Side-chain swaps in a minibinder against a Paenibacillus methyltransferase

The target is a phospholipid N-methyltransferase from Paenibacillus, or possibly one domain of it.

Target sequence: MEWLSFLKQYIQGPRWIGAIAPSSKYLAAKMVKDIEFDRASCIVEYGPGTGVFTEMLLANIQPGTVLILIENNARFCRLLRKKYGHLPNLHIIHDSAVHVDQQLQQYGLDKVDYIVSGLPFASLPAEVSLDILAKSRQYLKKDGKFITFQYTLLKRGLLKQFFENVSMTRVYRNLPPAYVFSCSR

Starting binder: MTPRTFLEEVQASGYNSPAAQRFKAEVRNMIESEERNGSVPDEDWRRFTRAFDEFMEELIRQQ

Here is the predicted structure of the unmutated complex.
């Protein structure tokens, strides 16, 4: 098994992510620690999977905050709709994050406060990663943040191409260990 | 995911280099700590993290 397949099994596979024990709560906590929930009007999540970060977001957002989930995997979309489809301010979009601009325009949104990304940039084609990051920067408010995790430092330089400030937190209590990048314009 | 299910996935990968063996050993240590004491100490997590980083660095160099 190639190391890319190993990483995909732990970050994209529904049976692996859905079975994650207490260690994933530490990652989810770090993914949202820089979000000012009392002031956020709109939060977008890329690649929510089984909803580990989604649960943490829902536990903290205000009743009026719009949460938009963009998930390309049909199975995860079905799971998320079953779990959260009744919530009035949560929107689940079955699409690639490369179309985030079109989806936000459809909702009448020209800027969002935060983007939380579970996307495996180490596994995505370079041009797909560049496109997603460019659109993410474009649609973030000036004081907003793009927050993502990676298992290695390989993509730190890629993030720095689009964001002036990139802070990093090491998350030891995760299987496997992770880096959380909090990025601002 | 538990340390035991995580070890099974790493073992299935087929990597047996010295870095892979050190990483697997740290995962086994976490299994023992969890089973013996009901938790995994922070220092075990930190050693595990260092071993993972060394293993990932090796895999990256082989790309």
């Amino acid at each position: 098994m190639e190391w890319l397949s190993f990483l995909k099994q732990y970050i994209q596979g529904p049976r692996w992510i859905g079975a994650i024990a207490p260690s994933s709560k530490y990652l989810a906590a770090k993914m949202v620690k820089d979000i000012e929930f009392d002031r956020a009007s709109c939060i977008v999540e890329y690649g929510p999977g089984t909803g580990v970060f989604t649960e943490m977001l829902l536990a903290n957002i205000q009743p009026g905050t719009v949460l938009i989930l963009i998930e390309n995997n049909a199975r995860f979309c079905r799971l998320l709709r079953k779990k959260y489809g009744h919530l009035p301010n949560l929107h689940i979009i079955h699409d690639s994050a490369v179309h985030v601009d079109q989806q936000l325009q459809q909702y009448g949104l020209d800027k969002v406060d935060y983007i939380v990304s579970g996307l495996p940039f180490a596994s995505l084609p370079a041009e797909v990663s560049l496109d997603i990051l460019a659109k993410s920067r474009q649609y973030l408010k000036k004081d907003g943040k793009f927050i993502t995790f990676q298992y290695t430092l390989l993509k730190r330089g890629l993030l720095k191409q689009f964001f002036e400030n990139v802070s990093m937190t090491r998350v030891y209590r995760n299987l496997p260990p992770a880096y959380v990048f909090s990025c601002s314009r | 995911m538990t340390p035991r299910t995580f070890l099974e996935e790493v073992q299935a990968s087929g990597y047996n280099s010295p870095a892979a063996q050190r990483f697997k050993a740290e995962v086994r240590n976490m299994i023992e700590s969890e089973e013996r004491n009901g938790s995994v100490p922070d220092e075990d997590w930190r050693r595990f993290t260092r071993a993972f980083d060394e293993f990932m660095e090796e895999l990256i160099r082989q790309q």

Nothing here was measured: every structure and every effect on binding is a model's prediction.

Round 1. Binder Tyr15, in a loop, grazes target Trp3. How would binding shift with Tyr15Lys?

Prediction: It would probably hold steady. Lysine lies more fully against Trp3, apparently to little advantage, and the starting design remains the incumbent, the best so far.

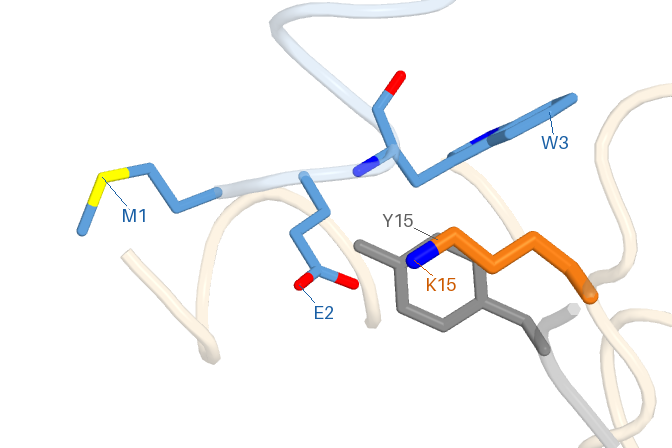
Tyr15Lys near target Met1, Glu2 and Trp3, with the old side chain gray, the new one orange and target residues blue. The close-ups each come from a single predicted structure, whose polar contacts are dashed; the text goes by what most predictions agree on, which may be fewer bonds.

Round 2. Phe6, in the binder's first helix, rests against target Tyr10, Leu175 and Pro176. Does Phe6Trp help, hurt or make no difference?

Prediction: It hurts. Tryptophan keeps all three partners, but binder Met1 loses target Ile20 and binder Met56 loses target Leu7. The larger ring may disturb the fit around it.

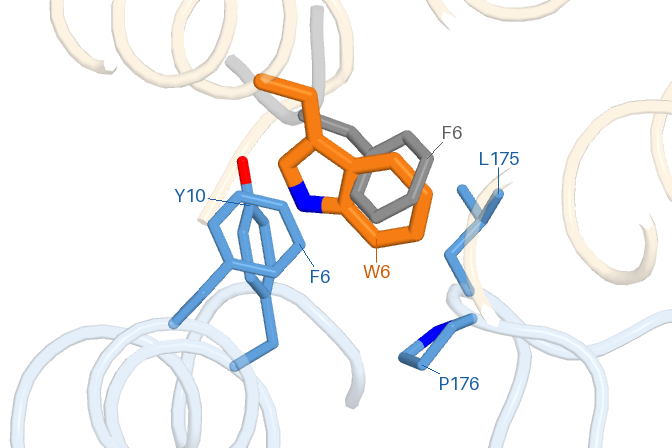
Phe6Trp with target Phe6, Tyr10, Leu175 and Pro176.

Round 3. Val10, in the same helix, just brushes the target's own Phe6. Would Val10Phe mature affinity?

Prediction: No, it erodes affinity severely. No reliable bound arrangement emerges, perhaps because there is too little room for a ring.

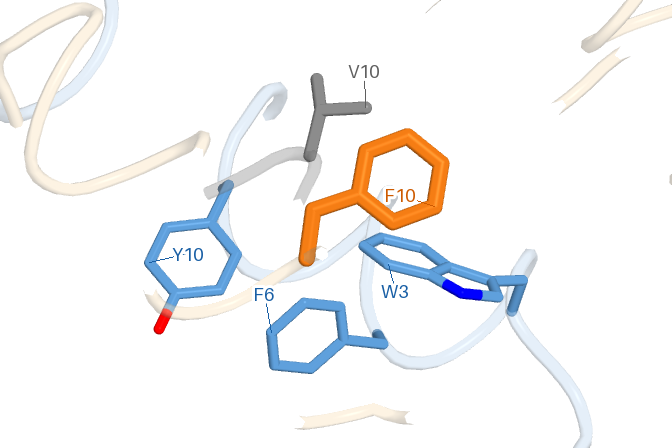
Val10Phe with target Trp3, Phe6 and Tyr10.

Round 4. Phe52, in the binder's third helix, sits against target Pro176 and Pro177. Briefly, what does Phe52Leu do to binding?

Prediction: It greatly impairs it, and the binder's placement becomes uncertain. Aromatic faces stack well on proline rings, which leucine probably cannot imitate.

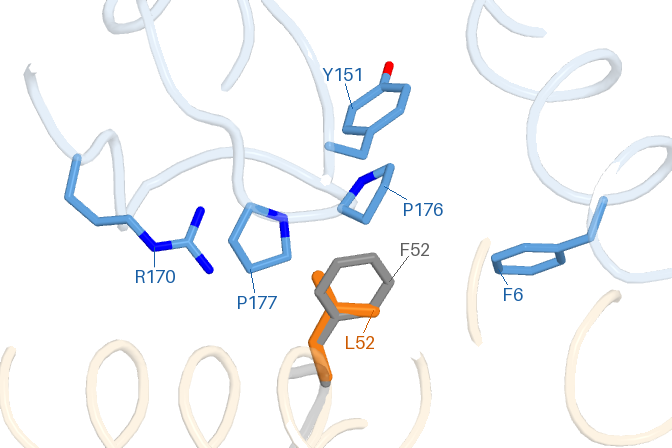
Phe52Leu, laid onto the earlier design's pose, with target Phe6, Tyr151, Arg170, Pro176 and Pro177.

Round 5. Met30, in the binder's second helix, lightly touches target Leu175. How would binding respond to Met30Leu?

Prediction: It would likely weaken. Leucine makes no lasting target contact, while binder Met1 loses target Ile20 and binder Trp45 loses target Leu175. A branched side chain may unsettle the binder's own packing.

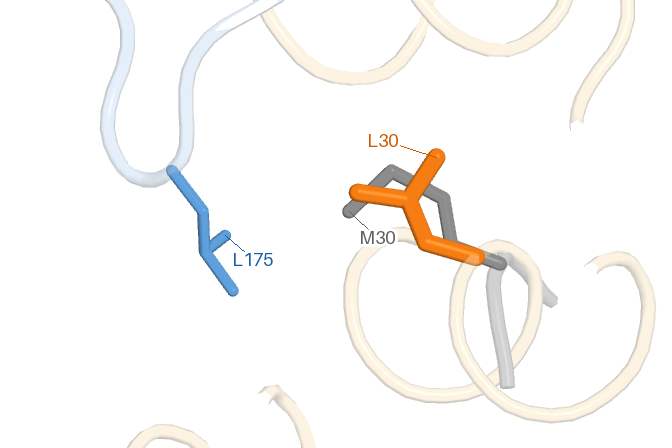
Met30Leu with target Leu175.

Round 6. Binder Tyr15 still only grazes target Trp3. Is Tyr15Glu helpful, harmful or neutral?

Prediction: Helpful, and this design becomes the incumbent. Glutamate touches Trp3 just as faintly, so the contacts do not explain the gain. Since lysine was neutral, negative charge may matter more than removing the ring.

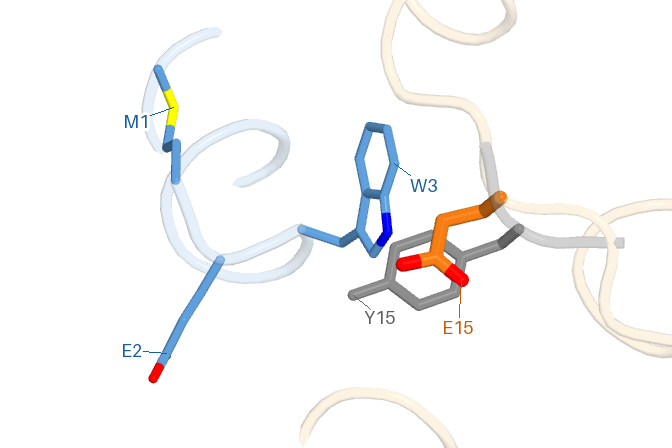
Tyr15Glu with target Met1, Glu2 and Trp3.

Round 7. In the incumbent, binder Phe6 meets target Trp16, Leu175 and Pro176. Would Phe6Pro count as affinity-maturing?

Prediction: No, affinity falls sharply, and no convincing complex forms. Proline removes the aromatic surface and lacks a backbone amide hydrogen, so it may also distort the helix.

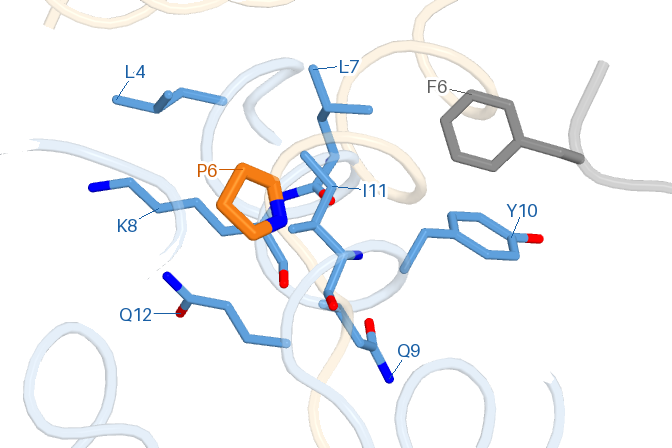
Phe6Pro, laid onto the earlier design's pose, with target Leu4, Leu7, Lys8, Gln9, Tyr10, Ile11 and Gln12.

Round 8. Binder Phe6 has those same three partners. In short, what does Phe6Tyr mean for binding?

Prediction: It badly impairs it. Tyrosine keeps target Leu175 and Pro176 but not Trp16, and binder Met56 loses target Thr152. The hydroxyl may be awkward in these nonpolar surroundings. With all three replacements failing, the site seems to need phenylalanine's particular shape and lack of polarity.

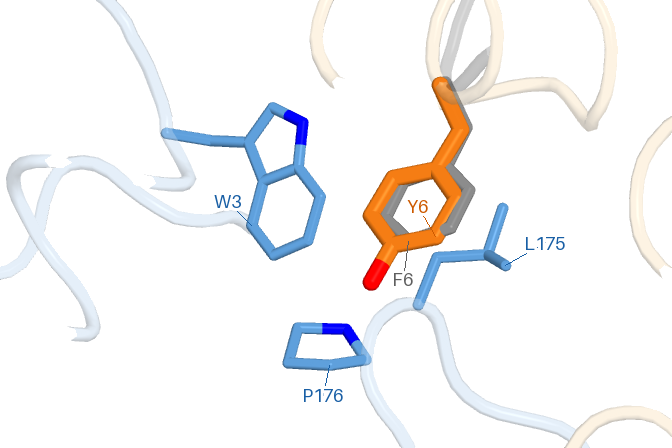
Phe6Tyr, with the old binder laid onto the new pose, beside target Trp3, Leu175 and Pro176.

Round 9. Thr49, in the binder's third helix, nestles against target Tyr172 and Pro177. Which way would Thr49Phe move binding?

Prediction: It would likely weaken a great deal. The binder finds no dependable position, suggesting that a bulky ring cannot fit so close to this target loop.

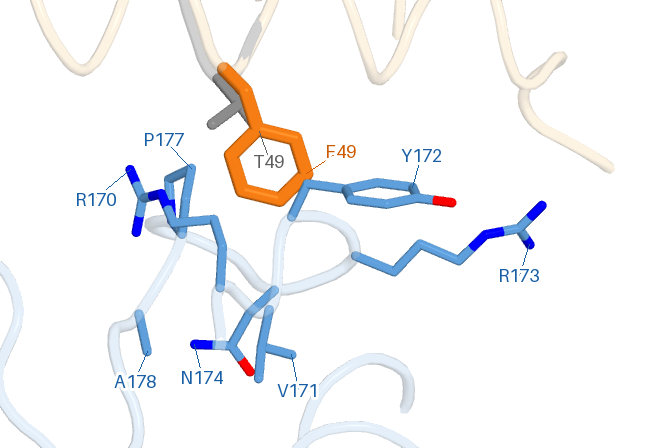
Thr49Phe, laid onto the earlier design's pose, with target Arg170, Val171, Tyr172, Arg173, Asn174, Pro177 and Ala178.

Round 10. Binder Phe52 leans on target Pro176 and Pro177. Rate Phe52His: does it help, hurt or do neither?

Prediction: It hurts heavily, leaving the docking in doubt. Histidine is aromatic but smaller and more polar. Taken with leucine, this suggests the site needs a ring that is both broad and hydrophobic.

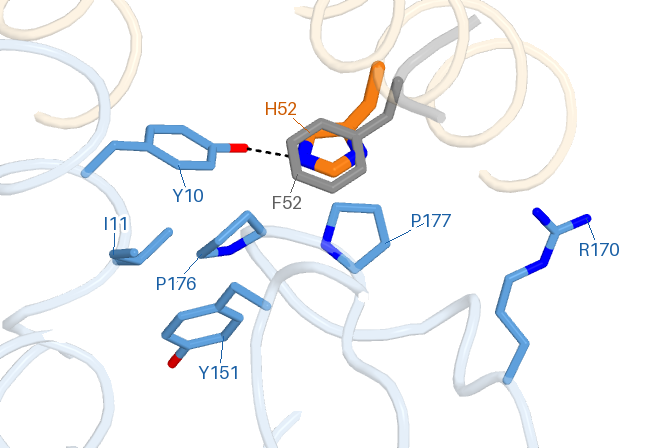
Phe52His with target Tyr10, Ile11, Tyr151, Arg170, Pro176 and Pro177.

Round 11. Phe55, in the binder's third helix, has no consistent target contact. Is Phe55Leu an affinity-maturing swap?

Prediction: No, it erodes affinity. The binder shifts, leucine skims target Leu4, and binder Val10 gains target Trp3. Added contacts do not account for a loss; the ring may have been supporting the binder's fold.

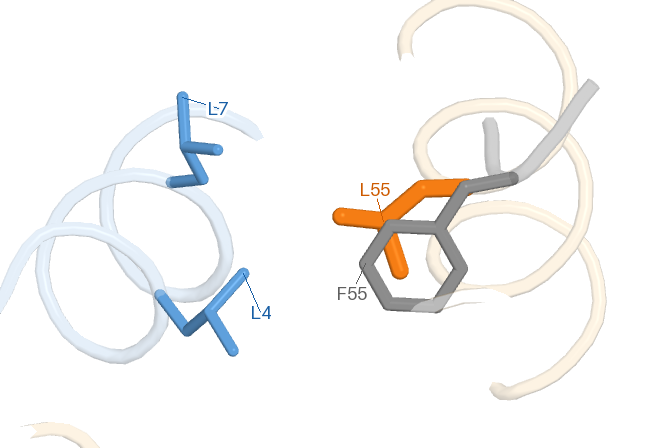
Phe55Leu with target Leu4 and Leu7.

Round 12. Phe48, also in the third helix, lies against target Leu175 and Pro177. Briefly, how does Phe48Met affect binding?

Prediction: It improves it, and joins Tyr15Glu in the incumbent. Methionine keeps both partners as the binder moves. Binder Val10 gains a backbone hydrogen bond to target Tyr10, and binder Val27 reaches target Leu175, which binder Trp45 gives up. A flexible hydrophobic chain may let the surfaces settle together better.

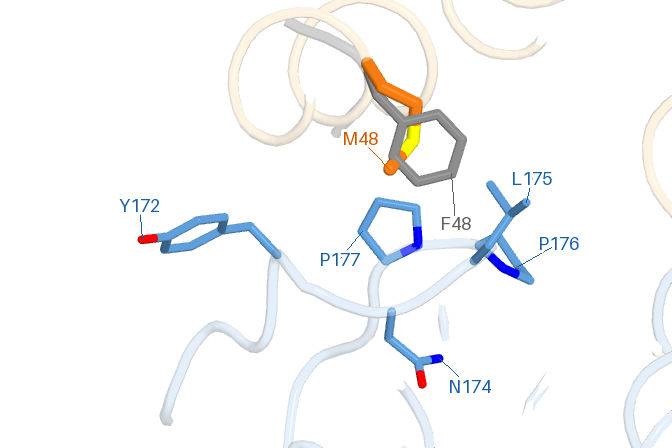
Phe48Met with target Tyr172, Asn174, Leu175, Pro176 and Pro177.

Round 13. Asp53, in the binder's third helix, forms a salt bridge with target Arg170. How would binding change under Asp53Leu?

Prediction: It would likely become far weaker, with no trustworthy binding mode. Leucine cannot pair with arginine, and the lost salt bridge is the probable cause.

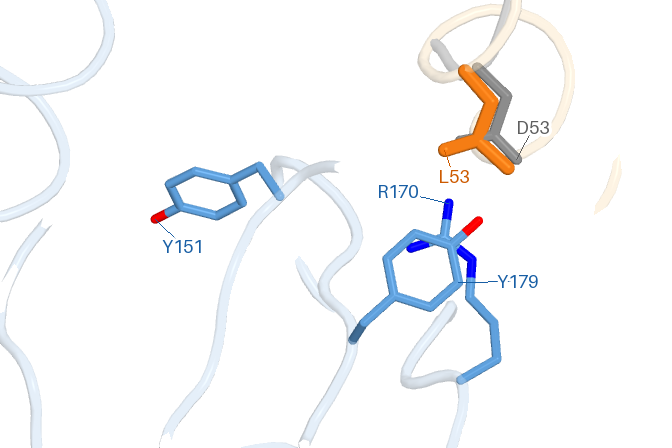
Asp53Leu, laid onto the earlier design's pose, with target Tyr151, Arg170 and Tyr179.

Round 14. The incumbent retains the bridge from binder Asp53 to target Arg170. Does Asp53Arg help, hurt or leave things level?

Prediction: It hurts severely, and the complex is again poorly defined. Two positive charges would now face each other. Both replacements point to a need for negative charge here.

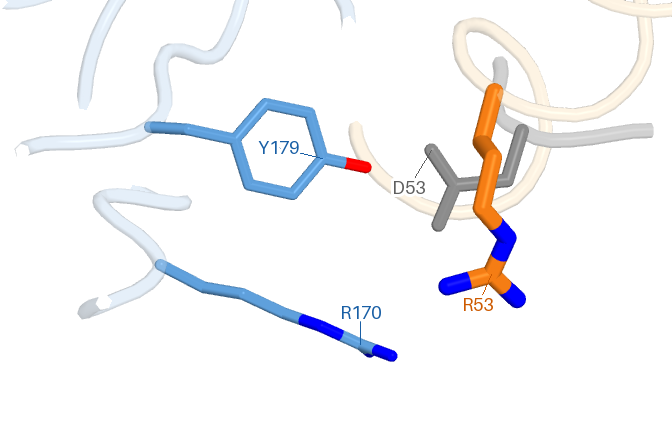
Asp53Arg with target Arg170 and Tyr179.

Round 15. Pro3, early in the binder's first helix, makes glancing contact with target Leu175. Would Pro3Phe mature affinity?

Prediction: No, affinity stays about flat, and the incumbent stands. The new ring and binder Phe23 both engage Leu175. That leucine already has several partners, so more may add little.

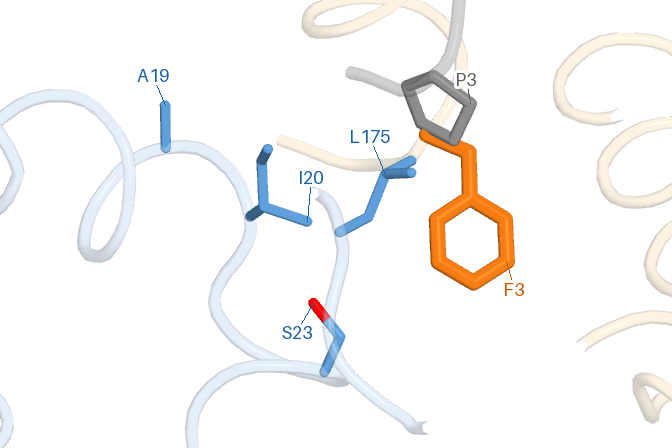
Pro3Phe with target Ala19, Ile20, Ser23 and Leu175.

Round 16. Glu9, in the binder's first helix, lies along target Tyr10 and forms a salt bridge with target Arg15. In brief, what does Glu9Ile do to binding?

Prediction: It improves it, and the swap enters the incumbent. Isoleucine gives up the bridge but keeps Tyr10, and the binder repositions. Binder Val10 and Phe55 gain target Trp3, and binder Trp45 regains target Leu175. Binder Val27 leaves Leu175, and the hydrogen bonds from binder Val10 and Asp42 to target Tyr10 and Tyr172, respectively, disappear. Better hydrophobic packing plausibly outweighs the polar losses.

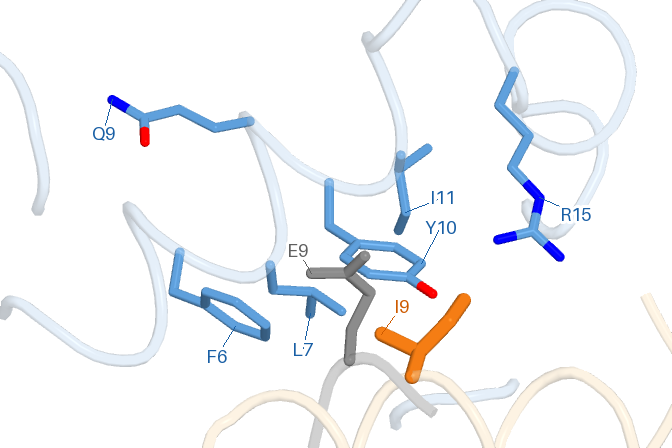
Glu9Ile with target Phe6, Leu7, Gln9, Tyr10, Ile11 and Arg15.

Round 17. Thr5, in the binder's first helix, touches target Trp16. How would binding shift with Thr5Gln?

Prediction: It would probably stay much the same, so the swap is not kept. Glutamine holds on to Trp16, while binder Asp42 and Trp45 pick up target Tyr172, Asp42 with a hydrogen bond. Either polar side chain seems to serve.

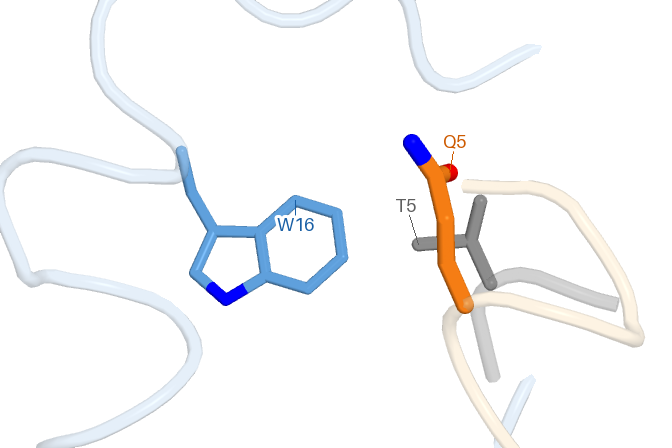
Thr5Gln with target Trp16.

Round 18. Binder Phe52 now contacts target Trp3, Tyr151, Pro176 and Pro177. In this setting, is Phe52Leu helpful, harmful or neutral?

Prediction: Very harmful. Leucine keeps Trp3 and Pro177 but misses Tyr151 and Pro176, and binder Met56 loses target Thr152. New contacts from binder Asp42 and Trp45 to target Tyr172 do not compensate. The broad ring appears necessary even after the gains elsewhere.

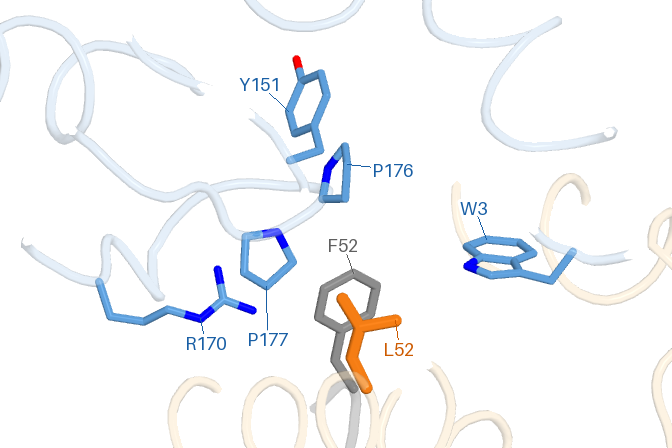
Phe52Leu with target Trp3, Tyr151, Arg170, Pro176 and Pro177.

The best design overall carries Glu9Ile + Tyr15Glu + Phe48Met. Its interface is modelled with confidence, and it is predicted to bind far better than the starting design.

Final binder: MTPRTFLEIVQASGENSPAAQRFKAEVRNMIESEERNGSVPDEDWRRMTRAFDEFMEELIRQQ

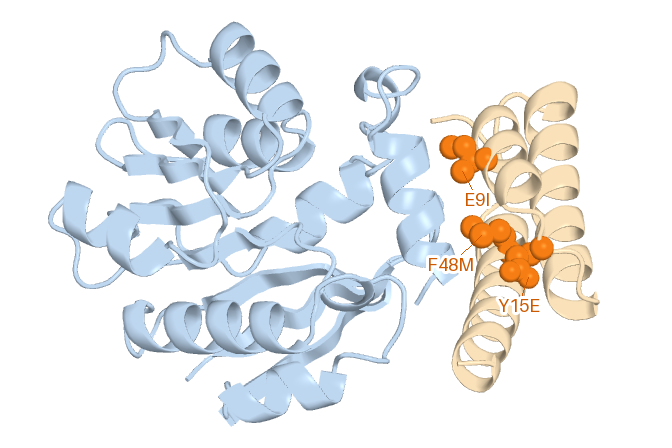
The whole final complex, with the target pale blue, the binder pale orange and the side chains that differ from the start as orange spheres.

The predictions favor a binder that covers the target's Leu175, Pro176 and Pro177 loop with well-fitted hydrophobic side chains: phenylalanine at binder positions 6 and 52, and methionine at 48. Beside them, they favor a small residue such as threonine at 49 and aspartate at 53, paired with target Arg170. Along the target's first helix, they favor isoleucine at binder position 9 against Tyr10 and valine at 10 against Trp3. Glutamate at 15 helps for reasons that remain unclear. Binder Asp42, Trp45, Met56, Leu59 and Ile60 also line the modelled interface, but were never varied.

The predictions argue against bulky rings at binder positions 10 and 49, any of the tested substitutes for Phe6 or Phe52, loss of the charge at 53, and leucine in place of Met30 or Phe55. Extra contact at positions 3 and 15 brings no expected gain by itself.